Designing an antibody against a Caloramator DUF3892 protein

An arginine sits beside a phenylalanine on a loop of the target, a DUF3892 domain-containing protein from Caloramator. The site also includes a largely hydrophobic strand and a charged helix end.

The target sequence is: MLKIVKVLRDNEGKIISYELNSGEIVSQSEAAQMVKEGKIKGAILGVDEYGHPAIHSVLGSNRFDDVENLPEV

The starting antibody Fv is: VH: QVQLQESGPGLVAPSQSLSITCTVSGFSLTDYGVNWVRQPPGKGLEWLGMIDYDGDTYYNSALKSRLSISKDNSKSQVFLKMNSLHTDDTARYYCARELNYSLDYWGQGTTLTVSS VL: DIVLTQSPASLSASVGETVTITCRASGNLGYAVAWYQQKQGKSPQLLVYSIFYLADGVPSRFSGSGSGTQYSLKINSLQPEDFGSYYCQHQSGTSLTFGGGTKLEIK

This is the structural model for those sequences.
């Protein structure tokens, strides 16, 4: 059972990859596919400000939260 | 192949309790939540509650005092119990798997009739 | 606590027409919005999840859209097998809510 626990960002704050609770680091497209397949829990597919696929995650008691609020690696 | 199948008593008297079993196959209850939904004849869908992959339960607030959901992961079974039945509880009862905060696979449902 | 008001409650349309079913929420929703089809005497089937995404095997003539408090299911080029009832659904916090349903009859 996998969850997103941290995000990795570039110099401009754009998310480039995700760290899972297993320690594995996955790309944005890999993570989106894993969410779609139910391999990552506490996350849902949505869209970013440009209408492209984006991932949201839920921490604690809130089932929905924006992935951009996760701690950085 | 993902499947869910409900099994229940069919006919019960008012004031008695309902027990329905959802038997699942093709997935593990440690990986997916299961929701219970009912549908009175000719009416819409009503969510009853759910049990998540980790065993946490959530209930429709209007029904919470009468509902209990539990599971046995090793038997691939989810259980719905409802106390103090009324004729208004007559409905088709479904279990459904949760994926992406939606219900991607449903059982065929089992009909409960509450009648004297 | 979120209430979903689905409209219309029923509609009739001809094969080949485009129809839109609307789900209006009493407050802003996130991405956990889904649509279901239920044919007479059958279990519901998932059509759309996360507002926009088609479930596996769902024809591309179905599409979901919306944001904020208003969400829609669109069926382009209606087919005879599309008649039945349609339900929207939202999960919010620790609860799940269905809309009241829309019965689609084919003329």
């Amino acid at each position: 059972m996998l969850k997103i626990v941290k995000v990795l960002r570039d110099n401009e704050g754009k998310i480039i990859s995700y760290e899972l609770n297993s320690g594995e680091i996955v790309s944005q497209s890999e993570a989106a596919q894993m969410v779609k397949e139910g391999k990552i829990k506490g996350a849902i597919l949505g869209v970013d400000e440009y209408g492209h696929p984006a991932i949201h995650s839920v921490l604690g008691s809130n089932r929905f939260d924006d992935v951009e609020n996760l701690p950085e690696v | 192949q993902v499947q869910l199948q409900e099994s229940g008593p069919g006919l019960v008297a008012p004031s008695q309790s309902l027990s329905i079993t959802c038997t699942v196959s093709g997935f593990s209850l440690t990986d997916y939540g299961v929701n219970w939904v009912r549908q009175p004849p000719g009416k819409g869908l009503e969510w009853l509650g759910m049990i998540d992959y980790d065993g946490d339960t959530y209930y429709n607030s209007a029904l919470k005092s009468r509902l209990s959901i539990s599971k046995d992961n090793s038997k691939s079974q989810v259980f719905l119990k409802m106390n103090s039945l009324h004729t208004d509880d007559t409905a088709r009862y479904y279990c459904a798997r949760e994926l992406n905060y939606s219900l991607d696979y449903w059982g065929q449902g089992t009909t409960l009739t509450v009648s004297s | 606590d979120i209430v979903l008001t689905q409209s219309p409650a029923s509609l009739s349309a001809s094969v080949g027409e485009t129809v839109t079913i609307t789900c209006r929420a009493s407050g802003n929703l996130g991405y956990a919005v889904a649509w279901y089809q239920q044919k007479q005497g059958k279990s519901p089937q998932l059509l759309v999840y996360s507002i926009f995404y088609l479930a596996d095997g769902v024809p591309s003539r179905f599409s979901g859209s919306g944001s904020g408090t208003q969400y829609s299911l669109k069926i382009n080029s209606l087919q005879p097998e599309d008649f039945g009832s349609y339900y929207c659904q939202h999960q919010s916090g620790t609860s799940l809510t269905f809309g009241g349903g829309t019965k689609l009859e084919i003329k």

All structures and outcomes here come from computation, and no affinity has been measured. Numbering is sequential along each chain, without an antibody numbering scheme. Antibody residues are marked heavy-chain or light-chain, and all other numbered residues are the target's. Each trial modifies the current lead, initially the starting design, and is compared with it.

What does heavy-chain Tyr53Trp + light-chain Tyr53Phe do, in CDR-H2 and CDR-L2? The modelled interface improves, and both mutations are carried forward. The tryptophan keeps the tyrosine's contacts with Met1 and Lys41. The phenylalanine gives up a hydrogen bond to the Gly46 backbone but extends its packing from Leu45 to Gly46, Val47 and Pro53. This nonpolar patch may suit a ring without a hydroxyl, though either mutation could explain the gain.

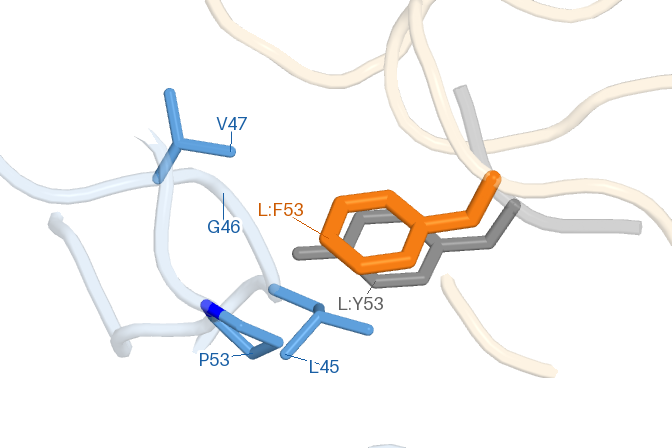
Light-chain Tyr53Phe is shown with the old side chain gray, the new one orange, and target Leu45, Gly46, Val47 and Pro53 blue. In every panel, a dashed line is a polar contact in that particular model; the text goes by what most predictions agree on, which may be fewer bonds.

How does heavy-chain Trp53Asn + light-chain Phe53Tyr fare? It ranks lower and is set aside. The small asparagine only grazes Met1 and leaves Lys41, while the tyrosine recovers its hydrogen bond but packs against Leu45 alone. Heavy-chain Asp52 also loses a salt bridge to Arg63. Reduced packing at either mutated position is a plausible cause.

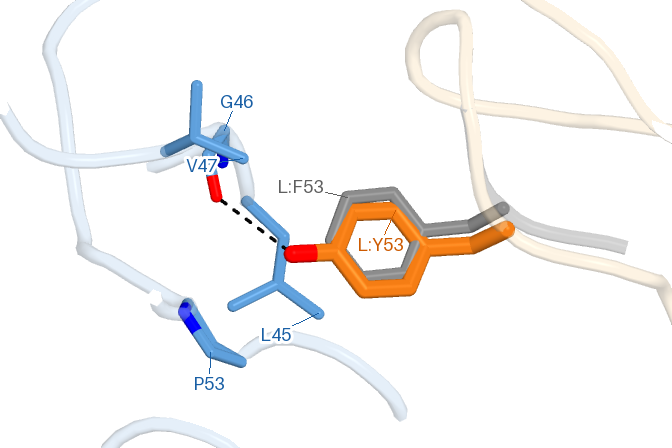
Light-chain Phe53Tyr is shown beside target Leu45, Gly46, Val47 and Pro53.

What follows from light-chain Tyr49Phe + Gln91Phe, in the framework and CDR-L3? The design is predicted to bind better and becomes the current lead. The framework ring keeps Leu45 and adds Lys36. In the loop, glutamine's hydrogen bond to Arg63 gives way to packing against Arg63 and Phe64. Both mutations replace polar groups with nonpolar surface, but their contributions cannot be separated.

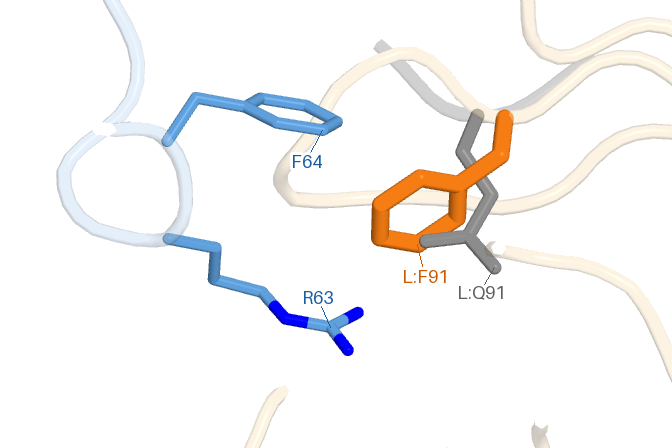
Light-chain Gln91Phe appears with target Arg63 and Phe64.

What about heavy-chain Asp52Leu + Leu99Trp, in CDR-H2 and CDR-H3? The modelled interface deteriorates, so neither is kept. The tryptophan turns a glancing contact with the helix end into packing and a backbone hydrogen bond at Lys36. However, the new leucine merely rests against Arg63 where aspartate formed a salt bridge, and heavy-chain Glu98 loses its bridge too. The lost charge pairing may outweigh the gain.

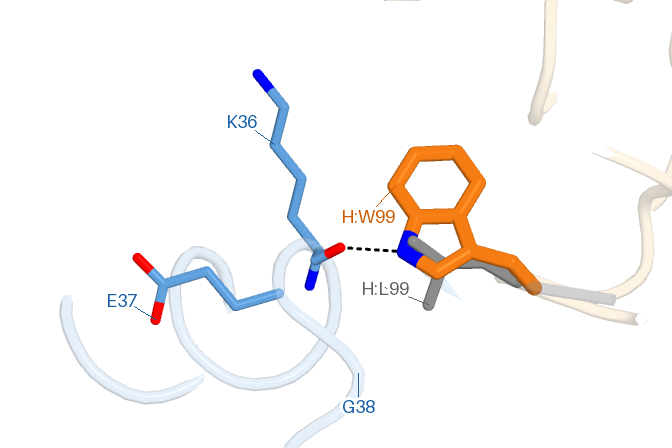
Heavy-chain Leu99Trp is drawn with target Lys36, Glu37 and Gly38.

Where does heavy-chain Glu98Gln + light-chain Phe53Met rank? Far lower, and the current lead stays. The neutral glutamine in CDR-H3 loses the Arg63 salt bridge and just brushes Gly38, while the flexible methionine retains only Gly46 from the ring's patch. The antibody also docks differently, making the cause hard to localize.

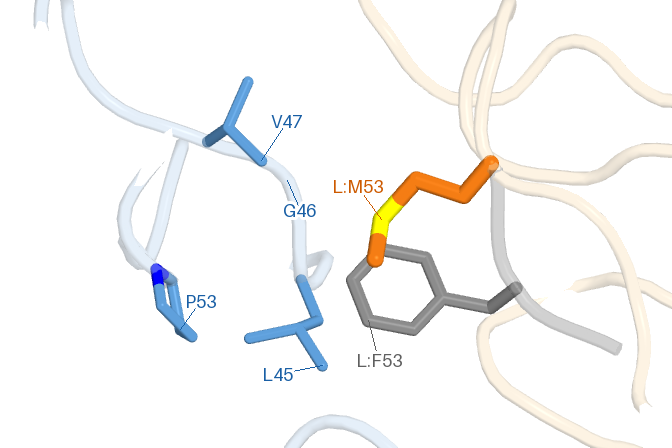
Light-chain Phe53Met is shown with target Leu45, Gly46, Val47 and Pro53.

What happens with light-chain Phe91Lys alone? It is predicted to be very harmful and is dropped. The ring's packing against Arg63 and Phe64 disappears, the lysine finds no stable partner, and heavy-chain Asp52 loses its salt bridge. Placing a positive charge near Arg63 probably adds to the cost.

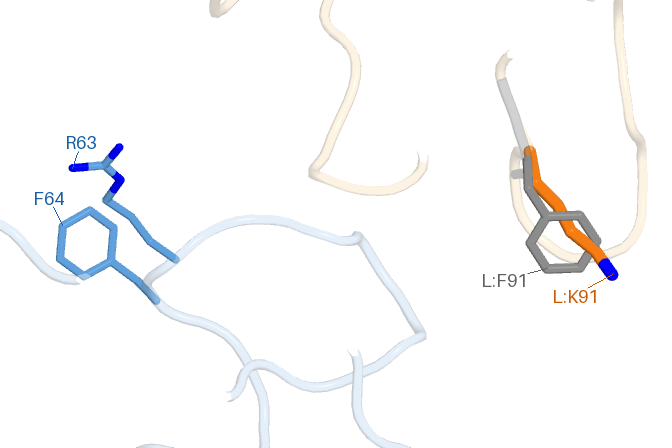
Light-chain Phe91Lys appears beside target Arg63 and Phe64.

How does heavy-chain Asp31Glu + Glu98Phe compare? It ranks about the same, leaving the current lead in place. The new CDR-H1 glutamate keeps the hydrogen bond from its backbone to Lys41 and also reaches Met1. The phenylalanine forfeits the Arg63 salt bridge and makes no lasting contact. That bridge may be dispensable, or new contacts may offset its loss.

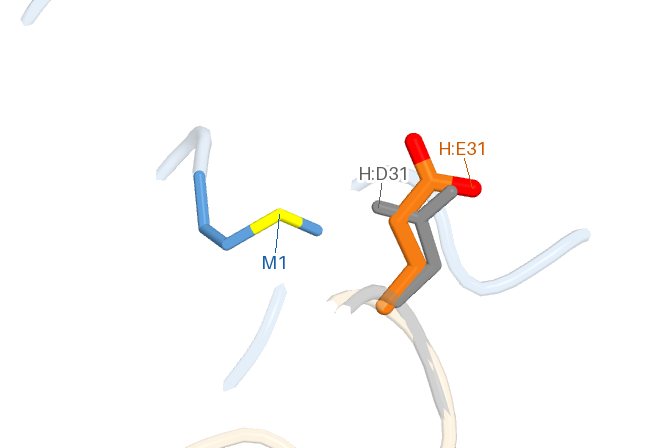
Heavy-chain Asp31Glu is drawn with target Met1.

What is the effect of heavy-chain Leu99Phe + light-chain Tyr31His? Predicted binding is worse, and the pair is discarded. The phenylalanine settles against Glu37, which leucine only skimmed. In CDR-L1, histidine keeps Ile44 and His56 but loses tyrosine's packing against Gly46 and Val47 and its hydrogen bond to the Val47 backbone. The smaller ring may be too short to span the strand.

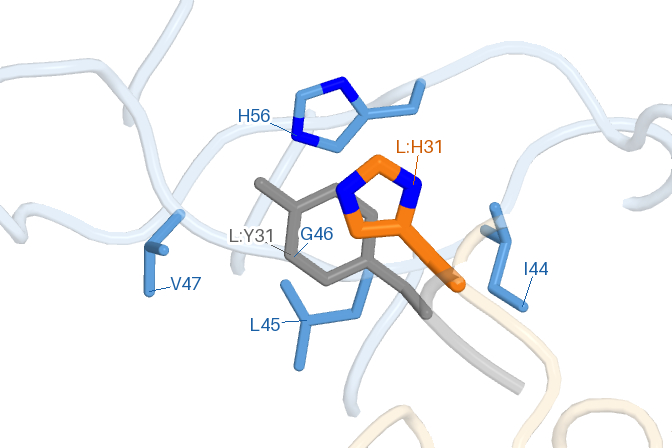
Light-chain Tyr31His is shown with target Ile44 through Val47 and His56.

What comes of heavy-chain Tyr101Asn + light-chain Tyr31Arg? The design ranks far lower and is not kept. In the current lead, the CDR-H3 tyrosine bonds to the Ala43 backbone and lies against Ala43, Ile44 and Phe64, while the CDR-L1 tyrosine covers the strand. With both replaced, the antibody cannot be placed reliably, suggesting that at least one ring is an anchor.

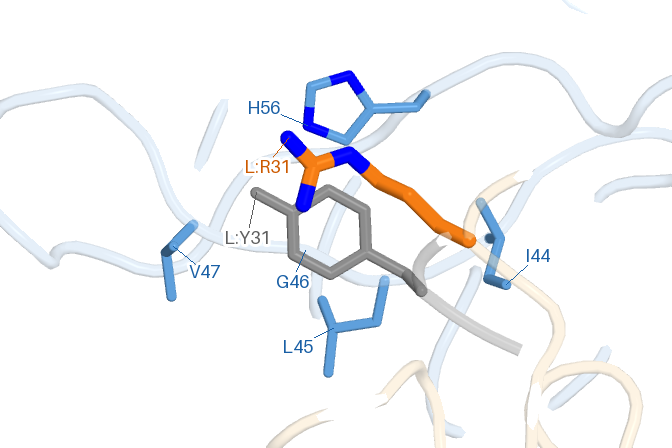
Light-chain Tyr31Arg appears with target Ile44 through Val47 and His56.

How does the interface respond to light-chain Phe53Trp + Gly93Pro? It deteriorates sharply in the model, so both are dropped. Tryptophan keeps most of the phenylalanine's patch but loses Gly46. Proline in CDR-L3 gains packing against Leu59, Arg63 and Phe64, but the glycine's backbone hydrogen bond to Ser61 goes. The larger ring may fit poorly, or proline may restrict a loop that needs flexibility.

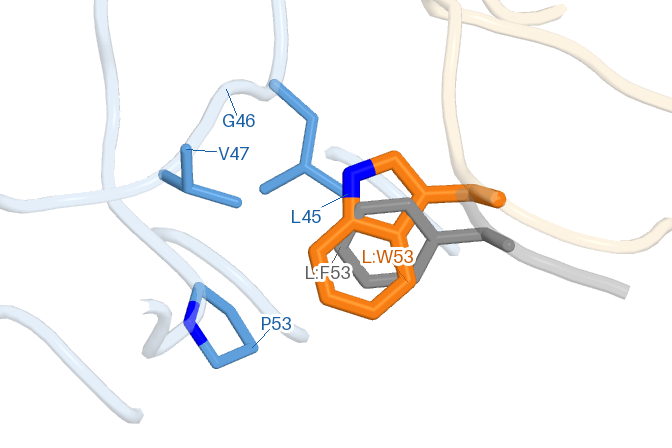
Light-chain Phe53Trp is drawn beside target Leu45, Gly46, Val47 and Pro53.

What does light-chain Phe91Ile + Thr94Asn do in CDR-L3? The pair is predicted to be harmless, but brings no gain and is not adopted. Isoleucine loses Phe64 and scarcely reaches Arg63. Asparagine forms hydrogen bonds to Ser61 and the Asn62 backbone, where threonine made only faint contact. These bonds may compensate for the missing ring.

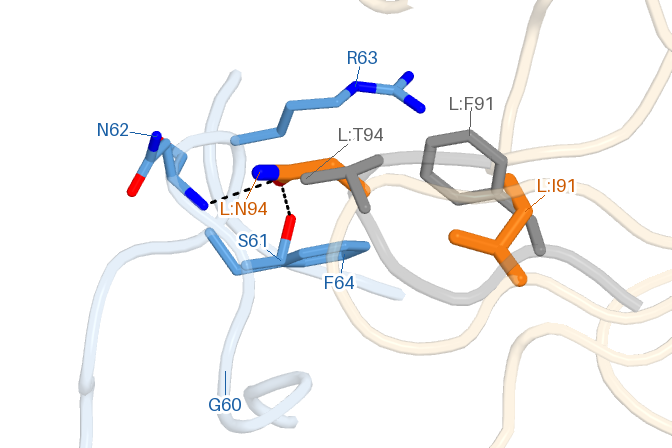
Light-chain Phe91Ile + Thr94Asn is shown with target Gly60 through Phe64.

How does light-chain Phe53Glu fare by itself? It is predicted to bind much worse, and the current lead stands. Of the ring's contacts, only Leu45 remains, and several contacts with Arg63 disappear elsewhere. A carboxylate is costly to strip of water, which probably makes it a poor match for this nonpolar patch.

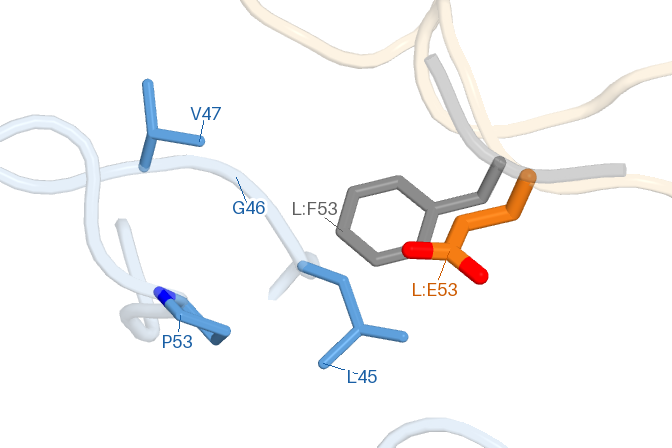
Light-chain Phe53Glu appears with target Leu45, Gly46, Val47 and Pro53.

What happens with light-chain Ser92Asp in CDR-L3? It ranks higher and joins the current lead. Serine had no consistent contact, and aspartate only brushes Leu59, Gly60 and Ser61, so direct contacts explain little. Elsewhere, heavy-chain Tyr101 and light-chain Phe91 gain Val58. Arg63 gains a hydrogen bond with heavy-chain Tyr58 while losing heavy-chain Met50, heavy-chain Glu98 and light-chain Phe91. Negative charge may favor a different fit against this arginine-bearing loop.

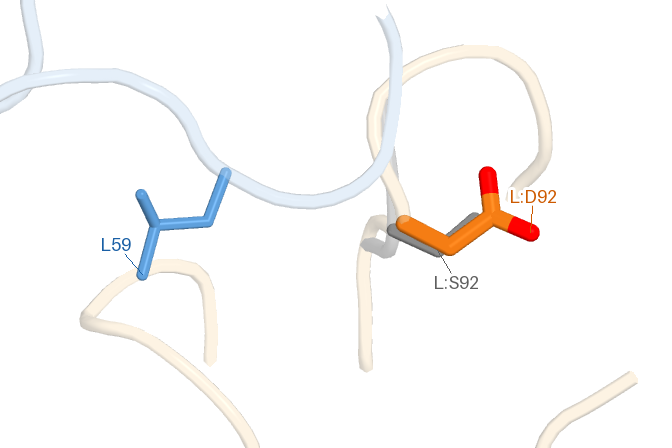
Light-chain Ser92Asp is drawn with target Leu59.

Where does heavy-chain Trp53Tyr + light-chain Phe91Leu rank? Far below the current lead, which is retained. The tyrosine loses Lys41 and hardly meets Met1, while the leucine trades packing against Val58 and Phe64 for marginal contact with Arg63 and Phe64. Heavy-chain Glu98 regains its salt bridge, apparently without making up for the thinner packing.

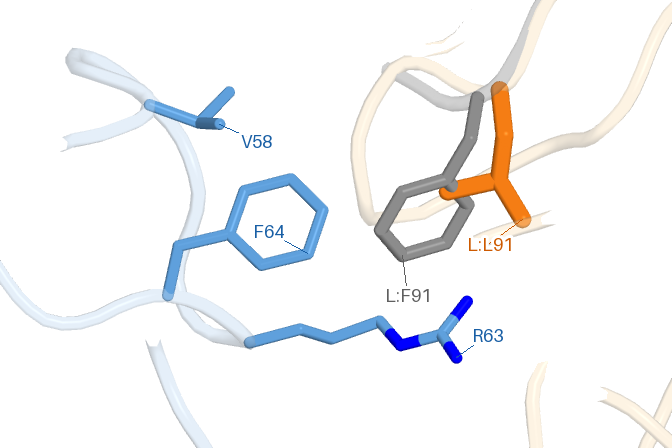
Light-chain Phe91Leu is shown beside target Val58, Arg63 and Phe64.

What follows from heavy-chain Tyr32Ala + Tyr58Leu, in CDR-H1 and CDR-H2? The pair is predicted to be strongly harmful and is set aside. Alanine exchanges a faint contact with Glu37 for one with Lys41. Leucine loses tyrosine's hydrogen bond and packing with Arg63, and the heavy-chain Asp52 salt bridge also goes. A loosened hold on Arg63 is a likely explanation, though neither mutation is tested alone.

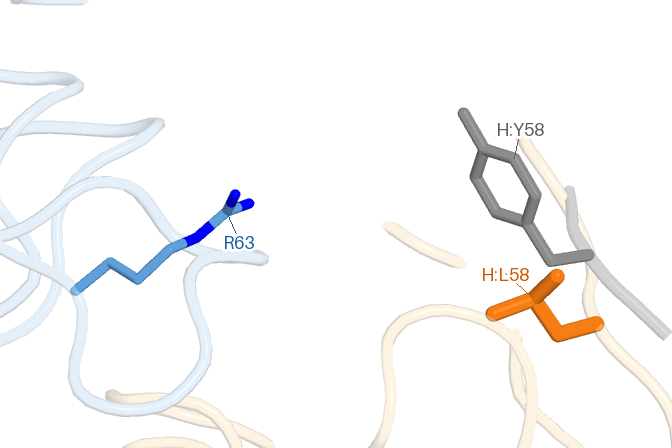
Heavy-chain Tyr58Leu appears with target Arg63.

How does heavy-chain Tyr32Arg + light-chain Phe91Glu compare? Predicted binding is about unchanged, and the current lead stays. Where tyrosine only grazed Glu37, arginine bonds to the backbones of Glu37 and Gly38 and rests against Gly38. Glutamate loses Val58 and Phe64 and finds no steady partner. The new bonds may balance that loss, and an acid may be easier to accommodate near Arg63 than lysine is.

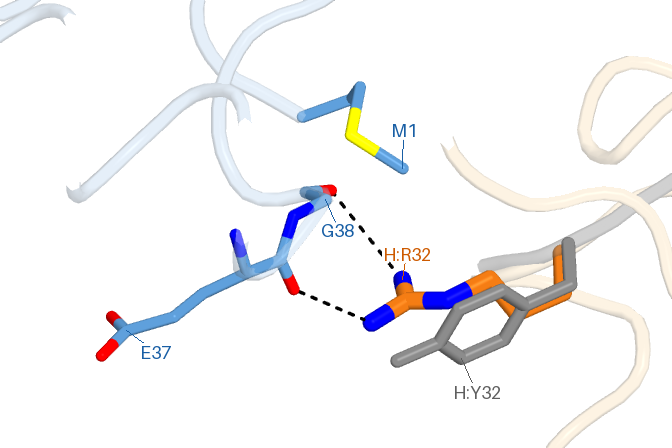
Heavy-chain Tyr32Arg is drawn with target Met1, Glu37 and Gly38.

The best design overall carries heavy-chain Tyr53Trp and light-chain Tyr49Phe + Tyr53Phe + Gln91Phe + Ser92Asp. It ranks far higher than the start, and its interface is predicted with confidence.

Its sequence is: VH: QVQLQESGPGLVAPSQSLSITCTVSGFSLTDYGVNWVRQPPGKGLEWLGMIDWDGDTYYNSALKSRLSISKDNSKSQVFLKMNSLHTDDTARYYCARELNYSLDYWGQGTTLTVSS VL: DIVLTQSPASLSASVGETVTITCRASGNLGYAVAWYQQKQGKSPQLLVFSIFFLADGVPSRFSGSGSGTQYSLKINSLQPEDFGSYYCQHFDGTSLTFGGGTKLEIK

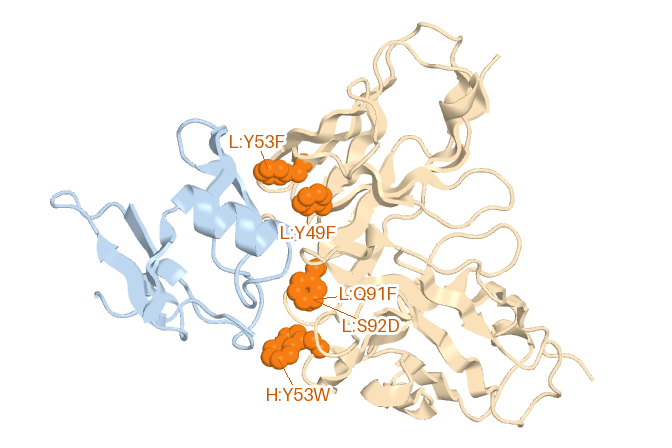
The final complex shows the target in pale blue and the antibody in pale orange, with side chains that differ from the start as orange spheres.

The predictions favor aromatic cover for the target strand from Ile44 to Val47, supplied by light-chain Tyr31, light-chain Phe49, light-chain Phe53 and heavy-chain Tyr101. The two tyrosines also make hydrogen bonds to the target backbone. Every design replacing light-chain Phe53 ranks lower, although only glutamate is tested alone. Tryptophan appears preferred at heavy-chain position 53, against Met1 and Lys41, on the evidence of paired mutations.

Around Arg63, the predictions favor a salt bridge from heavy-chain Asp52, the ring and hydroxyl of heavy-chain Tyr58, and an aspartate at light-chain position 92. Phenylalanine suits light-chain position 91, against Val58 and Phe64, though some replacements are tolerated when a second mutation adds hydrogen bonds. The predictions argue against lysine at that position, negative charge on the nonpolar strand, and removing both of the tyrosines that meet Ile44.